# A nanobody against a phospholipid/glycerol acyltransferase domain protein

The target is the phospholipid/glycerol acyltransferase domain-containing protein from Phycisphaerales, possibly one domain of it.

Target sequence: MSEQAPRRRGPIYFVIRNLCWFFNKITTRAVFLHADRLPIDGAYLIVANHQSFLDPPLIGCNITQRDITYLARSSLFNNPIFGGVLKRINVIPIRDEAGDIQAIRDIIARLKNGEAVLMFPEGARSFDGQMVPFRNGASLIIRRAKCPVIPVAVEGAFDAMPRTGKWIKPRSRTMVMFGHPIPFADLKGQDMNAKLQHEIESMRLALRTELRRRTGGRFPPKGPGDQVFGSASDSSAGSASSSG

Starting nanobody, numbered sequentially along the chain: QVQLVESGGGLVQAGGSLRLSCAASGRISSGNDIGWFRQAQGKEREFVATIELRNGTTYYTNSVKGRFTISRDDATNTVYLQMNSLKPEDTAIYYCAAFRTSLFFGAIDPDDDDYWGQGTQVTVSS

The structures here are models, and the effects on binding are estimates drawn from them; none has been tested in the laboratory.

## The apolar pocket beneath CDR3

The first design carried F104V/D109A, both in CDR3. For this binder, association with the target was predicted to be favored over the starting design, so it became the baseline. F104 had sat among the target's L71, I94, A103, I107 and M119. V104 stayed in that pocket, losing L71 and I94 but reaching I104. At 109, the aspartate had only brushed the target's L76, and alanine did little more, grazing F53 as well. A smaller apolar side chain may suit the pocket better, though the two swaps were not separated.

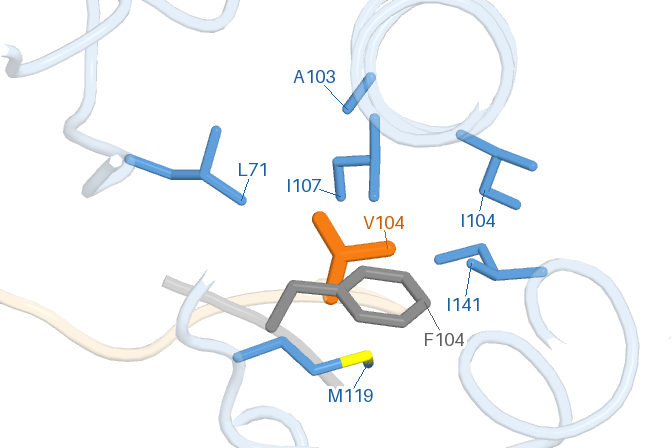
Close-up of F104V, with the old side chain in gray, the new one in orange and target residues including L71, I104, I107 and M119 in blue. Throughout, dashed lines are the polar contacts of just the one model drawn; the text counts only contacts that most of the models share.

The next design added T101V/G106I/D111N, again all in CDR3. It was predicted to associate with the target about as readily as the baseline, which was kept. V101 touched the target's G123 and R135 where T101 had touched A124, and N111 lost a faint contact with F53. The conspicuous change was I106, which lay against L71, A72 and I94, where glycine had merely grazed H50 and F120. Such apolar contact would ordinarily help, so the contacts do not explain the flat result.

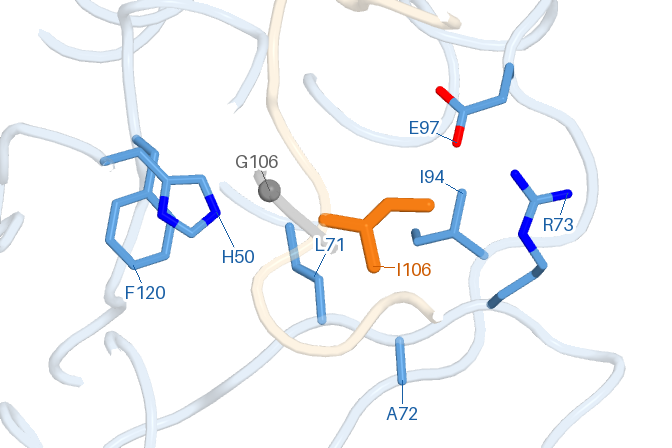
Close-up of G106I, with target residues including L71, A72 and I94.

F99Y/F105G followed. In this binder, the pair was predicted to boost binding, and it was carried forward as the new baseline. Y99 kept its predecessor's place against the target's F127 and R163, retaining the aromatic ring and adding a hydroxyl. F105 had made only glancing contact with L71, A72, F120 and G123, and G105 still grazed all but A72. The large ring at 105 was probably contributing little, but the contacts do not show where the gain came from.

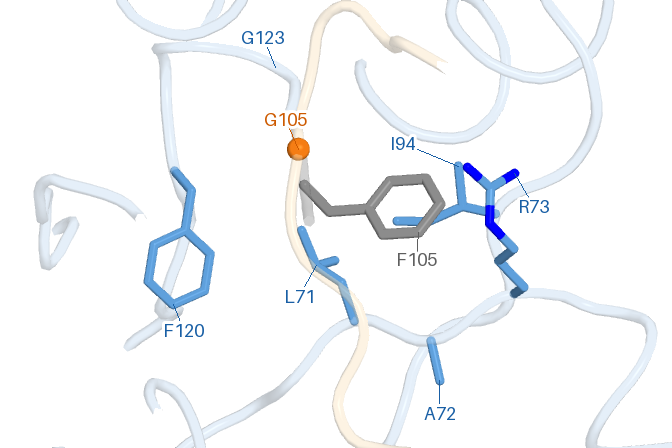
Close-up of F105G, with target residues including L71, A72, F120 and G123.

## From the edge of CDR2 to the base of CDR3

N55W/G106M paired a CDR2 swap with one in CDR3. For the binder carrying them, association was predicted to be disfavored relative to the baseline, which stayed in place. N55 had lightly touched the target's S243; W55 found no steady partner. M106 gained contact with L71, A72, R73 and I94, but the pose shifted and the framework residue R45 came away from the target's T164. The shift may have cost more than the methionine gained.

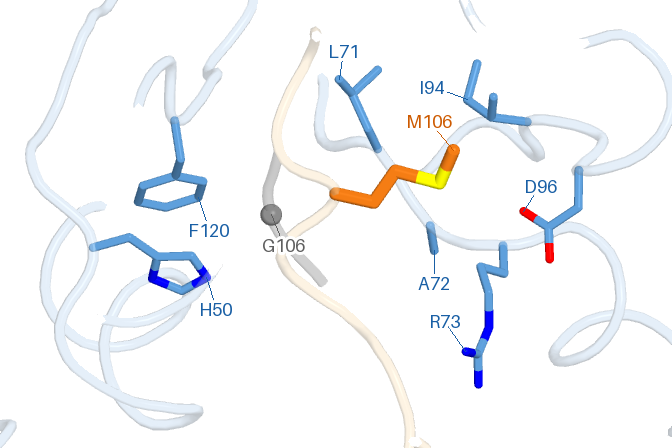
Close-up of G106M, with target residues including L71, A72, R73 and I94.

Y99N/L103F changed two CDR3 positions. This design was predicted to associate less readily than the baseline and was set aside. N99 kept its contact with the target's R163 but lost F127, plausibly because asparagine has no aromatic ring to set against that phenylalanine. F103 still touched D100 and R135 and gained G137, but it lost I104 and the hydrogen bond from its own backbone to D100. The neighboring V104 also lost its backbone pairing with F120. Either swap could be responsible.

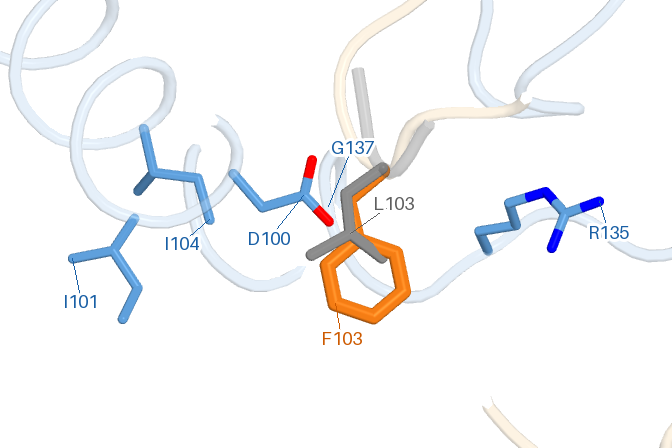
Close-up of L103F, with target residues including D100, I104, R135 and G137.

## The later part of CDR3 and the rim of CDR2

S30Q/I108T joined a CDR1 swap to one in CDR3. In this binder, they were predicted to reduce binding, and the baseline stood. Residue 30 had no steady target contact before or after. I108 had nestled against the target's P56, Y70, A72 and V91, with its backbone paired to L71. T108 instead met R73 and hydrogen-bonded to R125. A107 picked up P56, A72 and a backbone pairing with R73, while R45 and W116 both lost T164. Threonine, smaller and more polar, probably did not make up for the lost apolar contact.

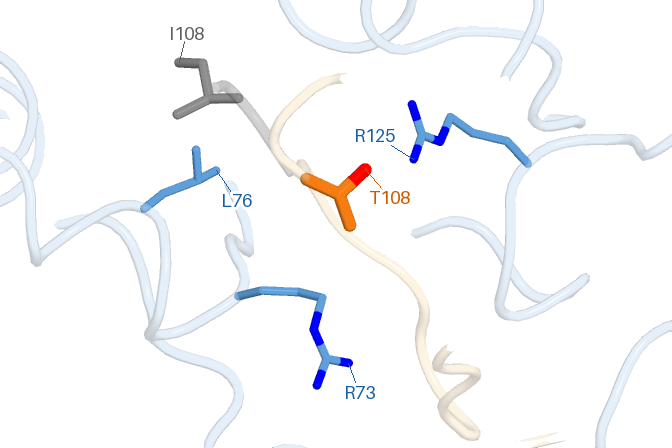
Close-up of I108T, with the target's R73, L76 and R125.

With Y59L/P110Y, in CDR2 and CDR3, association with the target was predicted to be on par with the baseline, which was retained. L59 exchanged the target's P133 for F127 and V132, one apolar setting for another. Y110 only skimmed F53, where the proline had rested firmly. A107 gained A72, and the framework residue F47 lost D128. These small gains and losses may simply have cancelled.

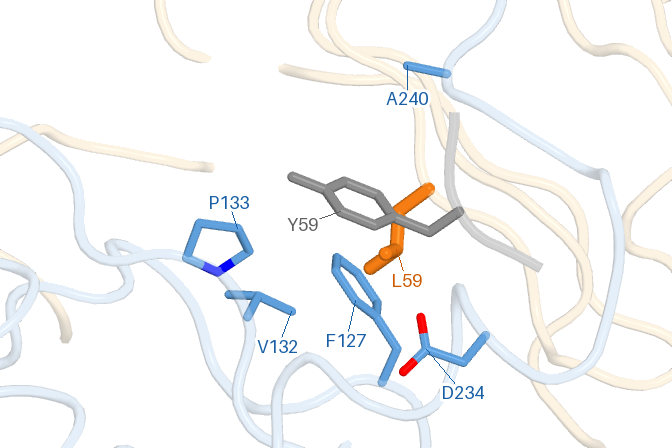
Close-up of Y59L, with target residues including F127, V132 and P133.

T57D/P110D placed an acid in each of the same two loops. This design was predicted to associate less readily than the baseline and was not carried forward. D57 did no more than brush the target's G238, much as T57 had brushed S239. D110 lost the contact with F53 and came only loosely near H50, R73 and R125; R45 also left T164. A charged aspartate is a poor substitute for proline against a phenylalanine, which may account for part of the loss.

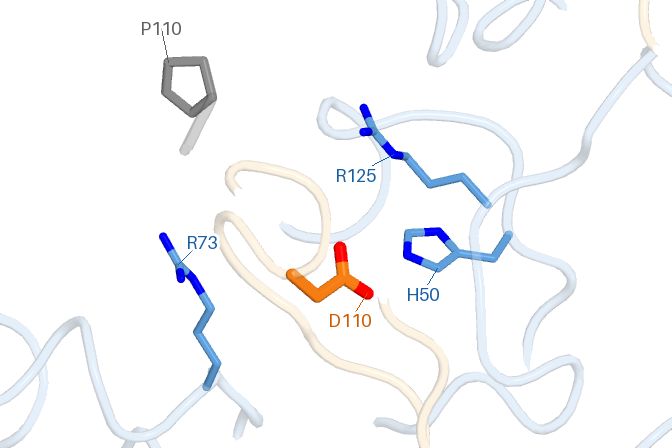
Close-up of P110D, with the target's H50, R73 and R125.

T57N/I108P/A109D came next, one swap in CDR2 and two in CDR3. Together they were predicted to boost binding, and this design became the baseline. The pose shifted. N57 merely brushed the target's N136. P108 left the site I108 had occupied and settled against H50, F53 and R125. D109, where A109 had touched only L76, now also met R73 and hydrogen-bonded to S75. In the framework, F37 moved from T164 to F127, and F47 gained V132 and a backbone hydrogen bond to D128, while E44 lost its salt bridge with K169 and R45 lost T164. An acid beside R73 is a sensible charge match, but the three swaps cannot be ranked.

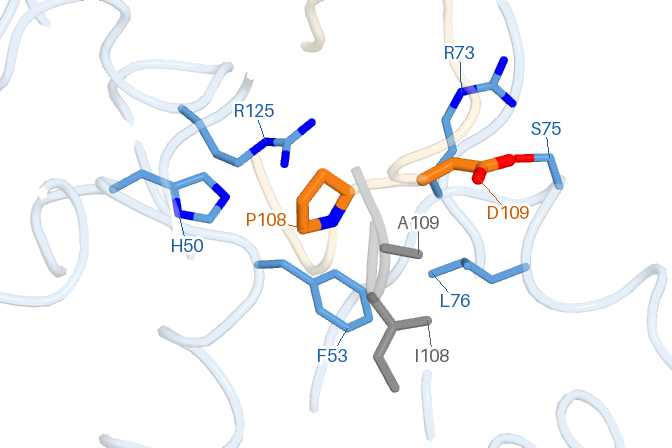
Close-up of I108P/A109D, with target residues including H50, F53, R73, S75 and R125.

## Charged contacts around the pocket

T50I/N55H/R100N made two swaps in CDR2 and one in CDR3. For the binder carrying them, association was predicted to be strongly disfavored relative to the baseline, which stayed. I50 and H55 made only faint contacts, with the target's V132 and N136. R100 had formed a salt bridge with D96 while lying against R73, despite their like charges; N100 only brushed R73, A124 and R163. The binder's N62 gained a hydrogen bond to the backbone of V228, and R54 moved away from the like-charged R135. Neutral asparagine cannot replace the salt bridge, a likely part of the large loss.

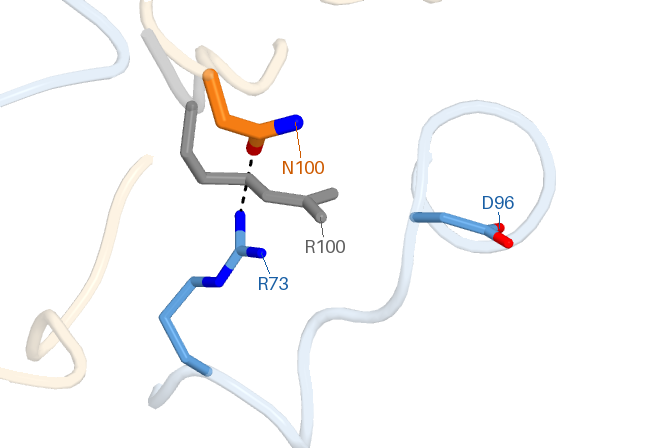
Close-up of R100N, with the target's R73 and D96.

Y59P/V104S was predicted to associate far less readily than the baseline, so it was dropped. P59 kept the target's P133 but lost R135. V104 had touched L71, I94, I104, I107 and M119 and paired its backbone with F120; S104 kept only L71. Backbone pairings from L103 to G137 and from A107 to R73 also disappeared, as did P110's contact with F53. New contacts from R54 to D100 and from D109 to R73 did not compensate. Serine is probably too small and polar for this apolar pocket.

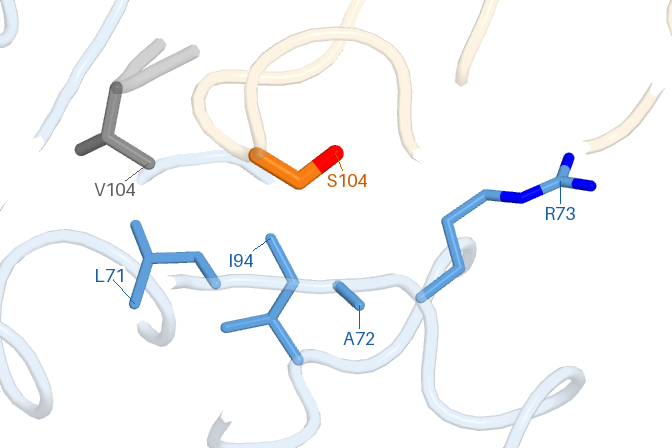
Close-up of V104S, with the target's L71, A72, R73 and I94.

S102N/P108Y again changed CDR3. In this binder, the swaps were predicted to reduce binding severely, and the baseline was unchanged. N102 preserved the backbone pairing with the target's G123. Y108 kept F53 but lost H50 and R125. As the pose shifted, T101 gained G123 and L103 gained R135, while F47 lost its hydrogen bond to D128, E52 its contact with R135 and R100 its contact with R73. Tyrosine's extra bulk may have been hard to accommodate where proline had fitted.

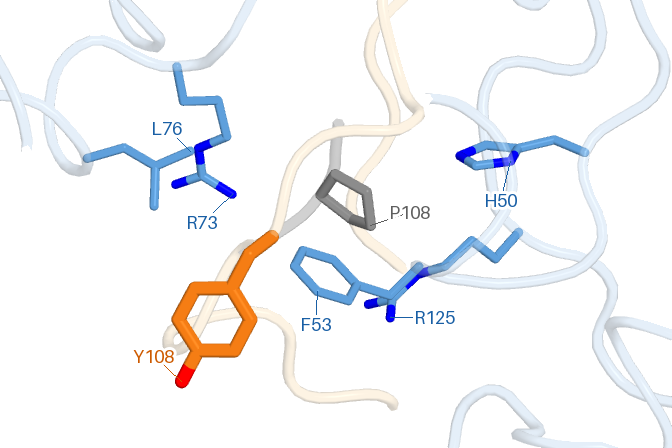
Close-up of P108Y, with target residues including H50, F53 and R125.

R100N/D114Y changed two charged CDR3 residues. For this binder, association was predicted to be strongly disfavored relative to the baseline, which was kept. N100 again lost the salt bridge with the target's D96. Y114 gained F127 and T164 but gave up D114's salt bridge with R163. D112 lost its salt bridge with R73, Y59 lost R135, and W116 lost F127, though F47 gained it. The loss of several charge pairs offers a plausible reason.

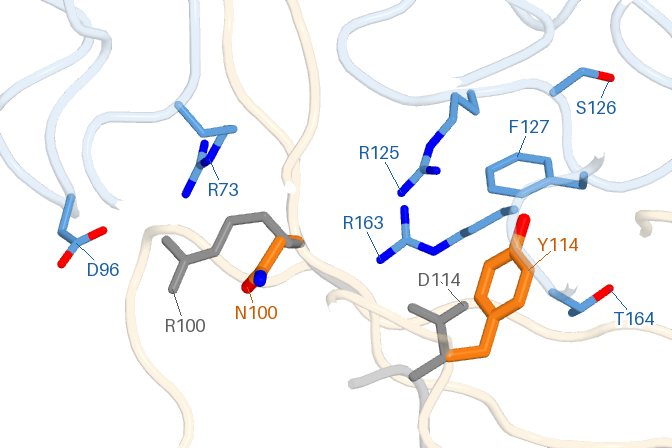
Close-up of R100N/D114Y, with target residues including R73, D96, F127 and R163.

## The CDR1 contact

S30Y/D33Y put two tyrosines into CDR1. The resulting design was predicted to associate less readily than the baseline, which was retained. S30 had faintly touched the target's E97; Y30 had no steady contact. D33 had formed a salt bridge with R135, whereas Y33 lay against F127. The pose shifted: F37 exchanged F127 for T164, E44 regained K169, and F47 took up F127 but lost D128 and V132. Uncharged tyrosine could not preserve the pairing with R135, which may have mattered.

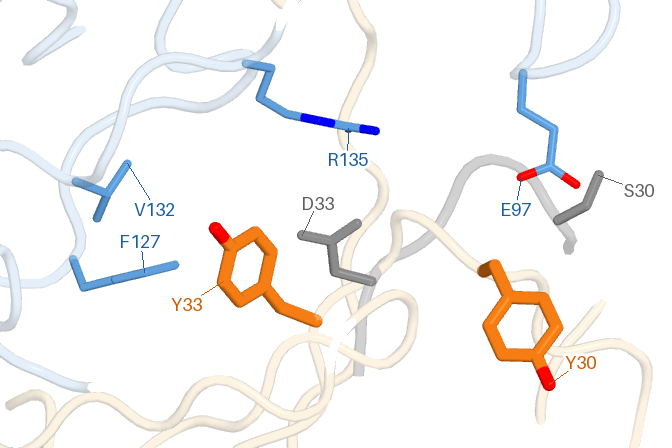
Close-up of S30Y/D33Y, with the target's E97, F127, V132 and R135.

The overall best was therefore the design that introduced T57N/I108P/A109D on top of F104V and F99Y/F105G. Position 109 had returned to its original aspartate. Its predicted advantage over the starting design was large.

Final design: QVQLVESGGGLVQAGGSLRLSCAASGRISSGNDIGWFRQAQGKEREFVATIELRNGNTYYTNSVKGRFTISRDDATNTVYLQMNSLKPEDTAIYYCAAYRTSLVGGAPDPDDDDYWGQGTQVTVSS

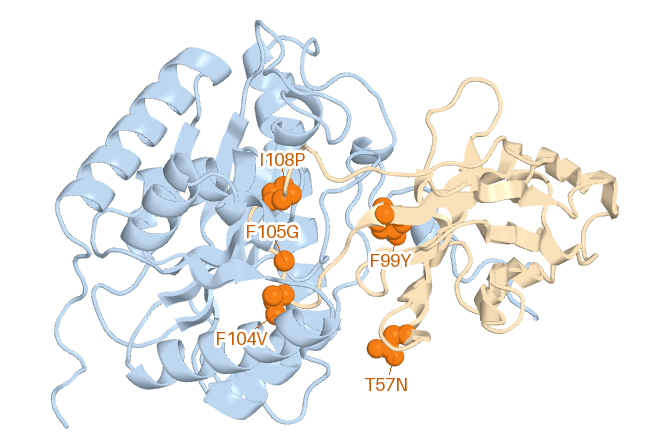
The whole final complex, with the target in pale blue, the binder in pale orange and the side chains that differ from the start as orange spheres.

## What this target wants from a binder

The predictions favor a compact apolar side chain at 104, in the pocket lined by L71, I94, I104, I107 and M119: valine was favored alongside another swap, and serine appeared in a much weaker pair. Around the pocket, they favor keeping charges that match the target's. R100 faces D96, and both designs that lost it fell far behind. D33 faces R135 and D114 faces R163, though each was replaced only alongside another swap.

Position 99 appears to want an aromatic ring against F127. Proline did best at 108, near H50 and F53, while threonine and tyrosine there came with losses. At 110, aspartate accompanied a loss but tyrosine did not. Position 109 remains open, since alanine and aspartate each arrived in a favored design. Glycine at 106 is the safer choice, because larger apolar residues added contacts without any predicted benefit. More contact, then, is not a reliable guide here: what to avoid is polarity in the pocket, lost charge pairs and bulk that comes with a shifted pose.